Target, a eukaryotic dynein light chain: MTDHTKAIVKNADMPEDMQQKAVDIAKDAMEQFSIEKDIAAHLKKAFDKEYSPTWHCVVGRNFGSYVTHESKHFIYFYMGQVAILLFKSG

Starting antibody Fv: VH: EVQLVESGGGLVQPGGSLRLSCAASGFDLDDAPMHWVRQAPGKGLEWVASINVRLGYTSYADSVKGRFTISADTSKNTAYLQMNSLRAEDTAVYYCARPAGSYEDIELRRALAYWGQGTLVTVSS VL: DIQMTQSPSSLSASVGDRVTITCRASQSVPDLRLAWYQQKPGKAPKLLIYSASKLLSGVPSRFSGSRSGTDFTLTISSLQPEDFATYYCQQKSLGSPRTFGQGTKVELK

A model of the two together, with the target as the first chain:
């Protein structure tokens, strides 16, 4: 797929409005920052603020993950050419 | 010194196509997202599109979605705006712009600190 | 999308005058980031103020910015000859594209 303007949700255990928030915050970050850790920090801090701590976020290419998360607090999606993992645990 | 130089503007008929270039120097294109902002004669500023070269993400204003494509060639340190199906309302000076680099204050990185001098596109009806 | 409405659209002023320009956001968004730009004829915009009130290094201290709710203000405490220009605010908010106010032209009286 060559459409670099849309999020592609690959796996989610998360309410639809919360999924949309994650996508919107990621778009905002992508328009401001170039470094993966800045994207991850932006998402994590925003979600800690709006949905209470403690969120974790990984941004990158070609990574595997296996994490434990709170029910209804997990999303894994692509935006641009990177994967974004965002979940609450702790 | 950061410099942005636009080129490729000109006169084009409605329905035509044109490609703008934004040559960057003093920084790498993947250090910050790049933006196109346009200004119709005698009018205000309108954001058009952005590209995050490092992360491969693009976004567009609703007014240009489906007609304009933003891209980059890192080997030439140059961003591009391919404009298709041009309309009279696309007549404008097109600026490329970018935020401050990653070493700056995070809030400064959210504003457009660097601008080129612009290239004029006239879509004549 | 968030629209920014600037007032006034234009004003006439003399050197030494205090000038105040306002931008109002169409929605109350706590995370709205606002910048102010100066543009002279035939030139690109120049960033003056970011994060509503922070002055870019090298911008004269006569420029200041403030926020009250959805209202953002640019003030020039004592207008100088080089300050005759058009001023734009620009917002970036979550879930919305960058948008600019329509501009305020500051002219010599």
């Amino acid at each position: 797929m060559t459409d670099h303007t849309k999020a592609i949700v690959k796996n989610a255990d998360m309410p639809e409005d919360m999924q949309q928030k994650a996508v919107d915050i990621a778009k905002d970050a992508m328009e401001q920052f170039s470094i993966e850790k800045d994207i991850a920090a932006h998402l994590k801090k925003a979600f800690d603020k709006e949905y209470s701590p403690t969120w974790h976020c990984v941004v990158g290419r070609n990574f595997g993950s296996y994490v434990t998360h709170e029910s209804k607090h997990f999303i894994y999606f692509y935006m641009g050419q990177v994967a974004i993992l965002l979940f609450k645990s702790g | 010194e950061v410099q942005l130089v636009e080129s490729g503007g000109g006169l084009v008929q409605p329905g035509g196509s044109l490609r703008l270039s934004c040559a960057a120097s003093g920084f790498d294109l993947d250090d910050a997202p790049m933006h196109w902002v346009r200004q119709a004669p005698g009018k205000g500023l309108e954001w058009v599109a952005s590209i995050n070269v490092r992360l491969g993400y693009t976004s567009y204003a609703d007014s240009v979605k489906g007609r304009f494509t933003i891209s980059a060639d890192t080997s030439k340190n140059t961003a591009y705006l391919q404009m298709n199906s041009l309309r009279a309302e696309d007549t404008a000076v097109y600026y490329c712009a970018r935020p401050a680099g990653s070493y700056e204050d995070i809030e400064l990185r959210r504003a457009l600190a660097y601008w080129g001098q612009g290239t004029l596109v006239t879509v004549s009806s | 999308d968030i629209q920014m409405t600037q007032s006034p659209s234009s004003l006439s002023a003399s050197v030494g005058d205090r000038v105040t320009i306002t931008c109002r956001a169409s929605q109350s968004v706590p995370d709205l980031r606002l910048a102010w730009y100066q543009q002279k004829p035939g030139k690109a915009p120049k960033l003056l103020i970011y994060s509503a009130s922070k002055l870019l290094s090298g911008v004269p201290s006569r420029f200041s910015g403030s926020r009250s709710g959805t209202d953002f203000t640019l003030t020039i405490s004592s207008l100088q000859p080089e300050d005759f220009a058009t001023y734009y605010c620009q917002q970036k908010s979550l879930g919305s594209p960058r948008t600019f106010g329509q501009g305020t032209k500051v002219e010599l009286k």

The site centred on the target's helical stretch from I25 to H42, including the loop at F33 to I35, and extended to its N-terminus, R61 and M79 to V82. Binder residues are marked VH or VL and numbered sequentially along each chain, while unmarked residues are the target's. All structures and outcomes were computed, with nothing measured experimentally. Each variant was made from the incumbent, the best design at that point, and compared with it.

Consider VH R54L/G56H. The arginine had lain against S34 and I35 and formed a salt bridge with E36, and the glycine backbone had hydrogen-bonded to H4. Predicted affinity fell sharply, and no reliable pose emerged. Leucine cannot pair with E36, though the added histidine may also have contributed.

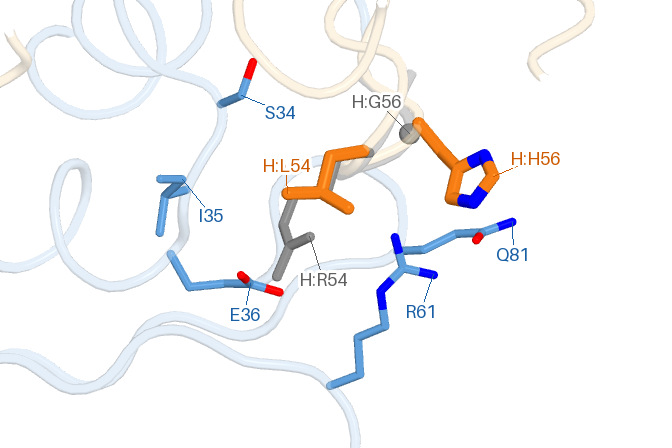
VH R54L/G56H near S34, I35, E36 and R61, with old side chains gray, new ones orange and target residues blue. Throughout, dashed lines are the polar contacts of just the one model drawn; some don't hold up in repeat predictions, and the text doesn't count them.

VH G56Q/VH Y57N/VL L94M replaced that glycine, a tyrosine resting on T5, K27, M30 and M79, and a leucine against I25 and D28. Binding-wise, it was predicted to be impaired. The methionine kept the leucine's partners and the glutamine only grazed R61 and Q81. The asparagine hydrogen-bonded to T5 but gave up the ring's broad packing, a plausible source of the loss.

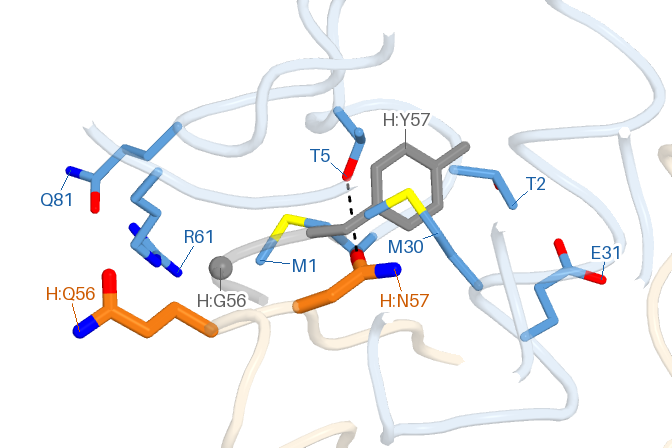
VH Y57N and G56Q near T5, M30, E31, R61 and Q81.

In VH D30E/N52Y, the aspartate had only brushed S34, whereas the asparagine had hydrogen-bonded to the backbone of M30 and F33. The complex was predicted to form far less readily, and its geometry was uncertain. A tyrosine probably could not reproduce those close-range bonds, although it was not tested alone.

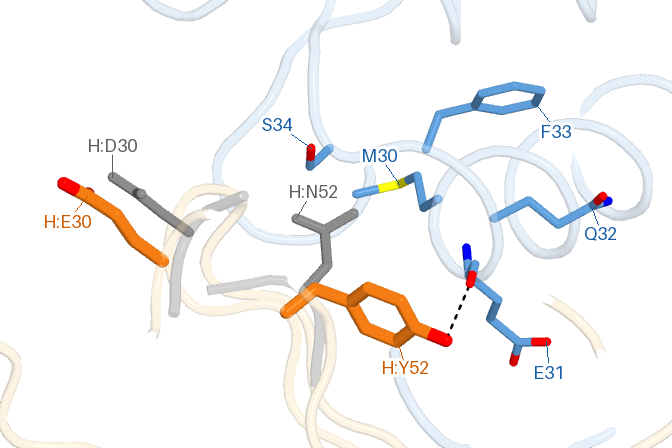
VH N52Y and D30E near M30, F33 and S34.

VH I106T changed a side chain that leaned on F33. In the model, it neither helped nor hurt binding. Threonine still reached F33 and also met H42, while VH R109 lost its salt bridge to D38. A smaller branched residue apparently sufficed, but the starting design stayed.

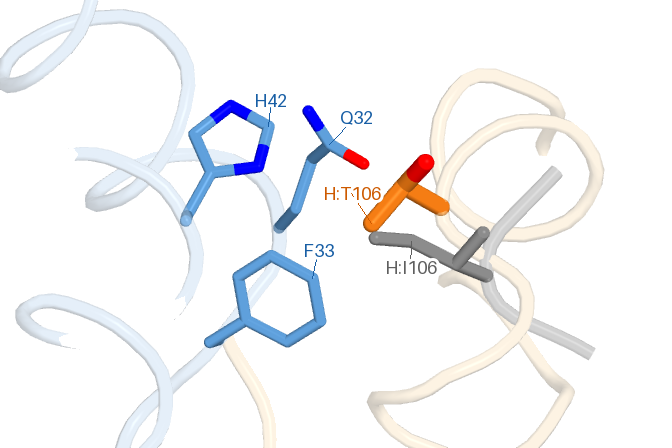
VH I106T near Q32, F33 and H42, with the old binder laid onto the new pose.

VH P33Y/L55F altered a proline nestled against E31, Q32 and F33, and a leucine lying among M30, S34, E36, I39 and V82. Computed binding strength was far below the incumbent's, with no dependable pose. Either aromatic ring could have been too large for its space.

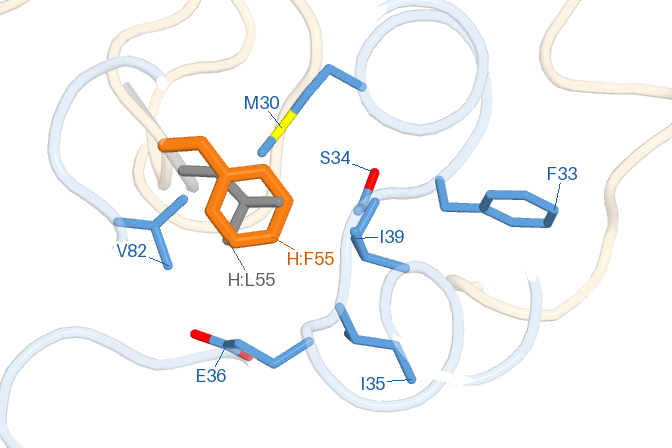
VH L55F among M30, S34, E36, I39 and V82.

VH D31N/VH L55T/VL R98N changed the same leucine, plus an aspartate at the fringe of S34 and an arginine skimming E31 and Q32. The change seemed to hurt predicted binding badly, leaving the docking unresolved. A hydroxyl facing greasy M30, I39 and V82 was one suspect among the three mutations.

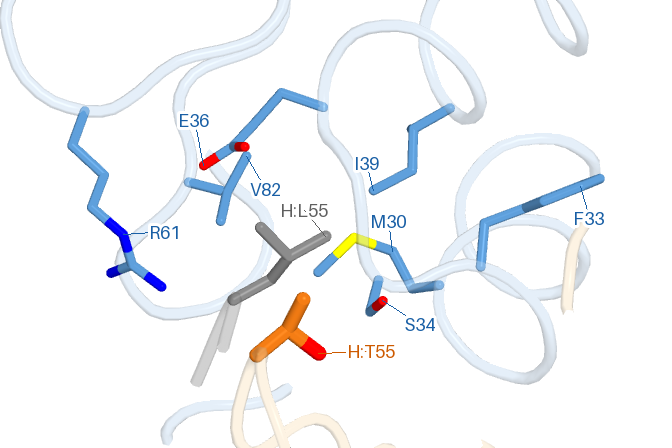
VH L55T near M30, I39 and V82.

Next came VH P33V/G56D, at the proline beside E31 to F33 and the glycine bonded to H4. Predicted affinity was neither raised nor lowered, so the incumbent remained. Valine preserved the proline's packing, probably because it is similarly compact and nonpolar. The aspartate made only glancing contact with R61.

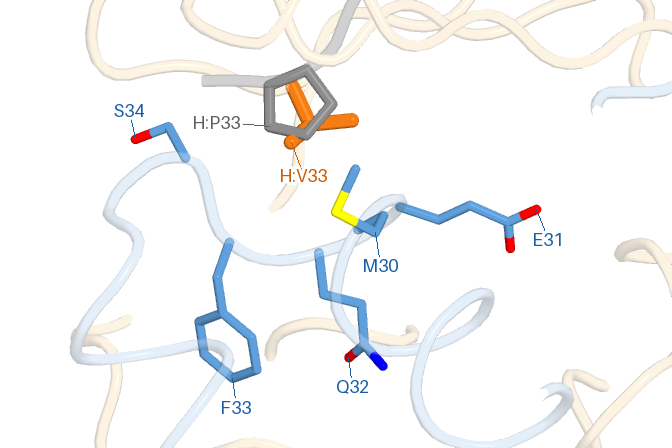
VH P33V near E31, Q32 and F33.

VH D30Y/R54K/L55T replaced the aspartate near S34, the arginine paired with E36 and the leucine against M30 and V82. Modelled binding was severely impaired, and no convincing complex appeared. Keeping a positive charge at VH 54 was not enough in this combination, which again put a polar threonine into a largely hydrophobic patch.

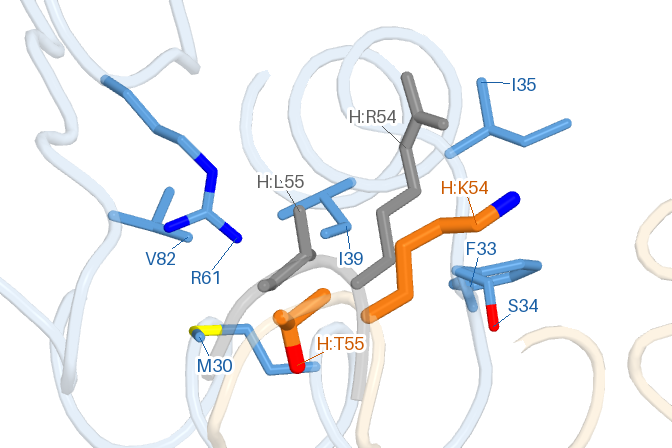
VH L55T and R54K near M30, S34, I35, I39 and V82.

With VH P33D/VL L94K, charges replaced the proline against E31 to F33 and the leucine against I25 and D28. The complex was expected to form much less readily and could not be placed with confidence. Aspartate might have repelled E31, and lysine might have suited I25 poorly despite the nearby D28.

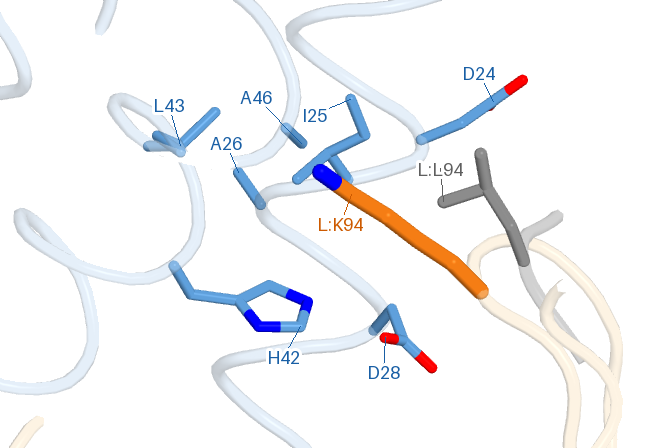
VL L94K near D24, I25 and D28, with the variant laid onto the earlier design's pose.

VH R54N/VH G56T/VL S93N involved the arginine at I35 and E36, the glycine at H4 and a serine just reaching D28. It hurt computed binding. VH N54 retained hydrogen bonds to S34 and R61 but lost both the I35 packing and the E36 salt bridge, which may explain the drop. VH T56 bonded to R61, and VL N93 stayed peripheral.

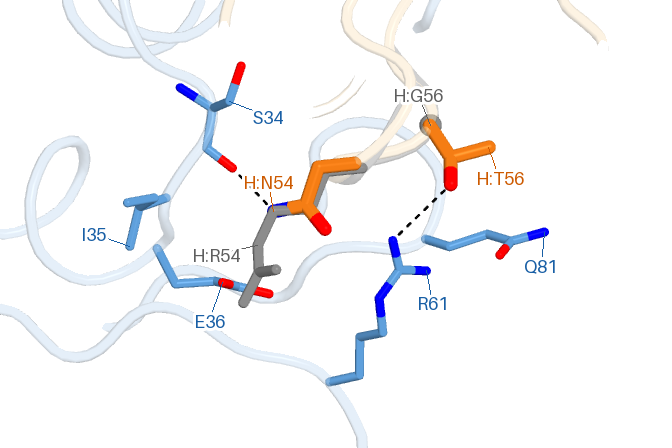
VH R54N and G56T near S34, I35, E36 and R61.

VL K92R swapped a lysine that formed salt bridges with D28 and E31. Predicted binding strength was about level, and the mutation was not kept. Arginine paired with the same acids, suggesting that the charge mattered more than which residue supplied it.

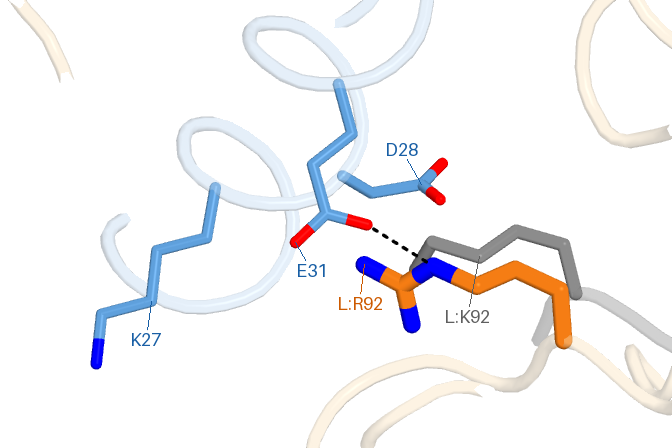
VL K92R near K27, D28 and E31.

VH R110Y/VL S93L replaced an arginine hydrogen-bonded to Q32 and H42, along with the serine near D28. The change seemed to help predicted binding, and this variant became the incumbent. The tyrosine packed against Q32 and H42 and hydrogen-bonded to D28 and H42, while the leucine hardly met the target. Elsewhere, VH T58 gained bonds to T5 and VL R98 to Q32. A ring offering both a flat face and a hydroxyl was the likelier contributor, though it was not isolated.

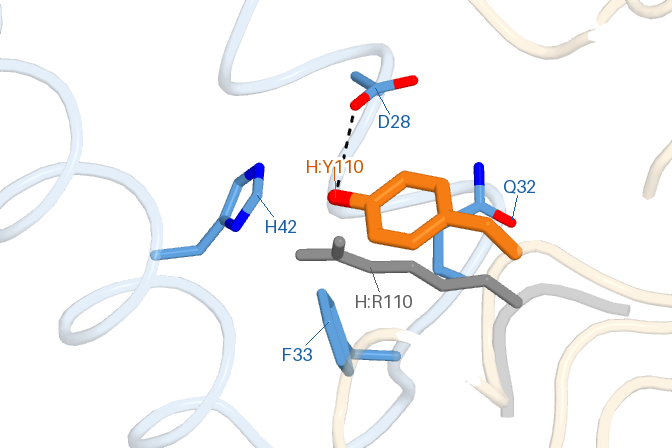
VH R110Y near D28, Q32, F33 and H42.

VH L55V/S102Y/E107A changed the leucine against M30, S34, E36 and I39, and two residues with no persistent target contact in this incumbent. Predicted affinity was raised, and all three mutations were carried forward. Valine sat on M30 and V82 and kept the backbone bond to Q81. The tyrosine reached K37 and D38, and the alanine stayed clear of the target. Credit could not be divided, but valine is threonine's nonpolar look-alike, so the result fitted a preference for an aliphatic side chain at VH 55.

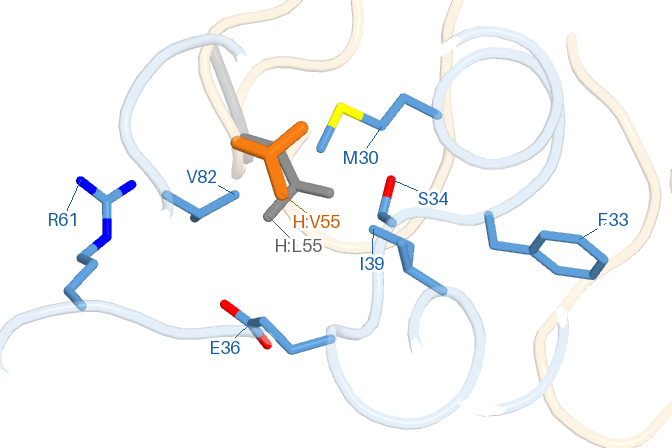
VH L55V near M30, E36, I39 and V82.

VH D30K/R54D/I106F altered the aspartate near S34, the arginine paired with E36 and the isoleucine on F33. Binding-wise, the prediction was far worse, with no trustworthy pose. Turning the E36 salt bridge into a meeting of like charges was the most obvious possible cause.

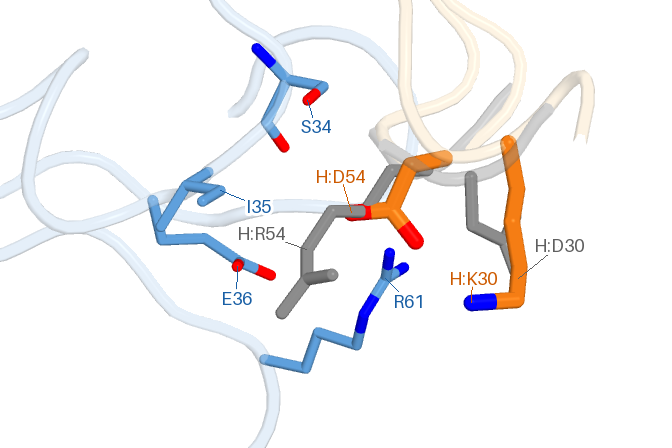
VH R54D and D30K near S34, I35, E36 and R61.

VH P33A trimmed the proline lying against E31, Q32 and F33. The complex was predicted to form far less readily. Alanine touched only E31, and hydrogen bonds from VH N52 to S34 and VH Y102 to K37 disappeared. Since valine had been tolerated, the problem was probably too little bulk, more than the loss of proline's rigidity.

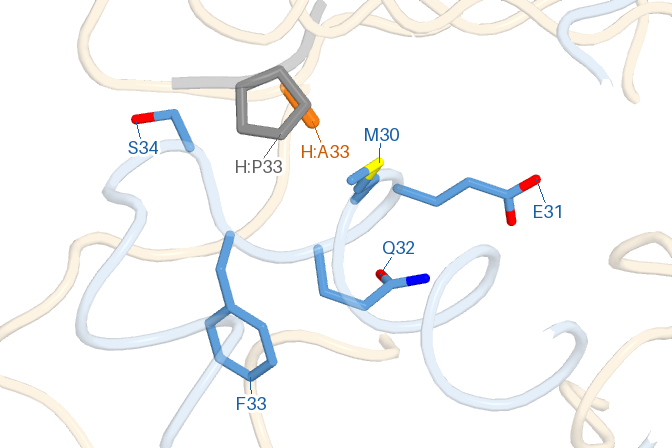
VH P33A near E31, Q32 and F33.

VL R33A removed an arginine that, in this incumbent, formed a salt bridge with D28. It hurt modelled binding. Alanine made no lasting target contact, and VH H35 lost its bond to the E31 backbone. D28 appeared to benefit from this positive partner in addition to VL K92.

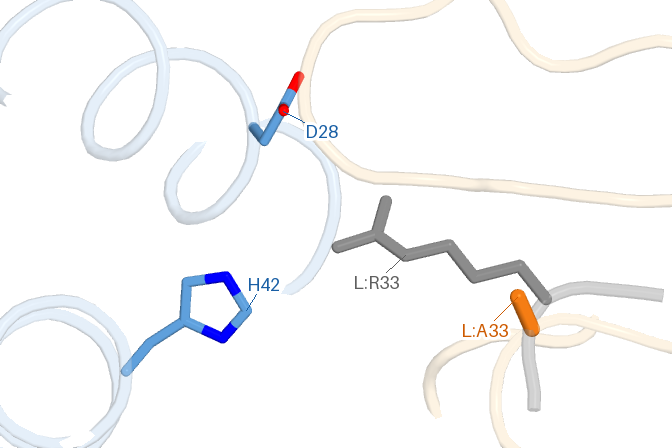
VL R33A near D28 and H42.

VH G56Y/VL R33L changed the same arginine and the glycine, which by then only skirted T5, G80 and Q81. Computed binding strength was much lower than the incumbent's. Leucine left the D28 salt bridge unreplaced. The tyrosine leaned on R61, but VH Y57 lost its bond to E31 and VH T58 its bonds to T5, so the ring may have displaced its own loop.

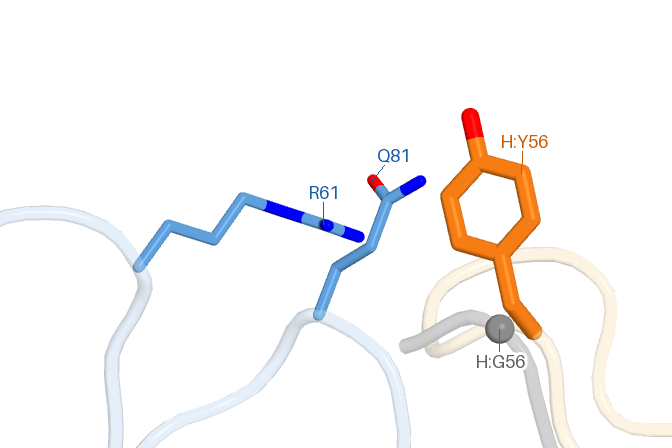
VH G56Y near R61 and Q81.

VL L94I reshaped a side chain then in contact with K21, D24, I25 and D28. The change seemed to help predicted binding and was kept. Isoleucine stayed on D24, I25 and D28, and VH Y110 gained packing against F33. Its branching may have fitted the helix better, but the contacts did not clearly explain the gain.

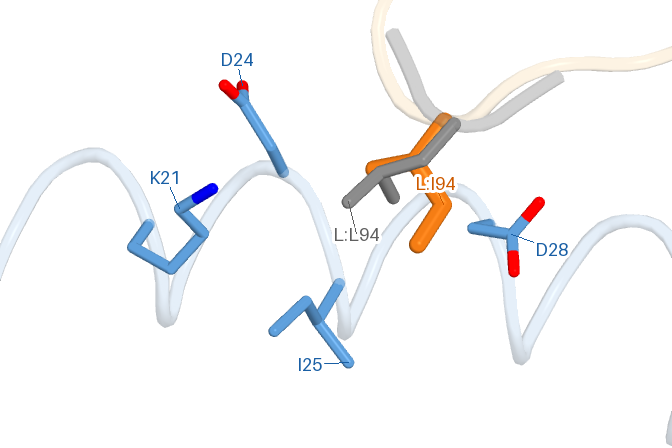
VL L94I near K21, D24, I25 and D28.

That variant was the best overall, carrying VH L55V/S102Y/E107A/R110Y and VL S93L/L94I. It was predicted to bind far better than the starting design, with a confidently modelled interface.

Final design: VH: EVQLVESGGGLVQPGGSLRLSCAASGFDLDDAPMHWVRQAPGKGLEWVASINVRVGYTSYADSVKGRFTISADTSKNTAYLQMNSLRAEDTAVYYCARPAGYYEDIALRYALAYWGQGTLVTVSS VL: DIQMTQSPSSLSASVGDRVTITCRASQSVPDLRLAWYQQKPGKAPKLLIYSASKLLSGVPSRFSGSRSGTDFTLTISSLQPEDFATYYCQQKLIGSPRTFGQGTKVELK

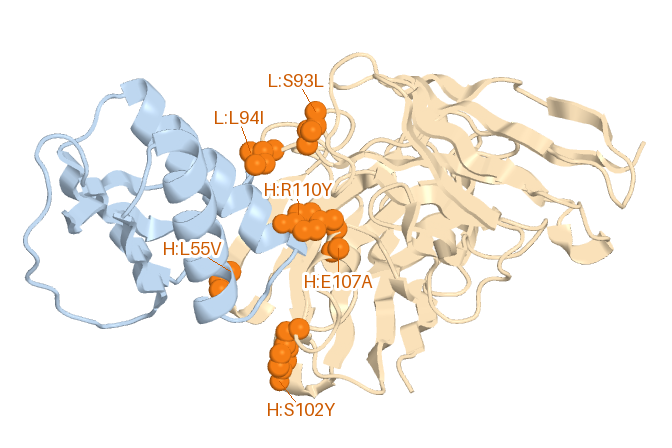
The whole final complex, with the target pale blue, the binder pale orange and side chains that differ from the start as orange spheres.

For this target, the predictions favored close nonpolar packing flanked by positive charges. The packing came from proline or valine at VH 33 against E31 to F33, an aliphatic residue such as valine at VH 55 against M30 and V82, and isoleucine at VL 94 against I25. The favored charges were arginine at VL 33 for D28, lysine or arginine at VL 92 for D28 and E31, and arginine at VH 54 for E36. With evidence only from combined mutations, the predictions also favored asparagine at VH 52 for backbone hydrogen bonds, and tyrosines at VH 57 over M30, VH 102 by I35 and VH 110 against Q32, F33 and H42.

The clearest things to avoid were shrinking VH 33 to alanine and stripping the charge from VL 33. Large rings at VH 33, 52, 55 or 56, threonine at VH 55, aspartate at VH 33, lysine at VL 94 and every replacement tried at VH 54 also appeared only in variants predicted to bind worse, though always alongside other mutations.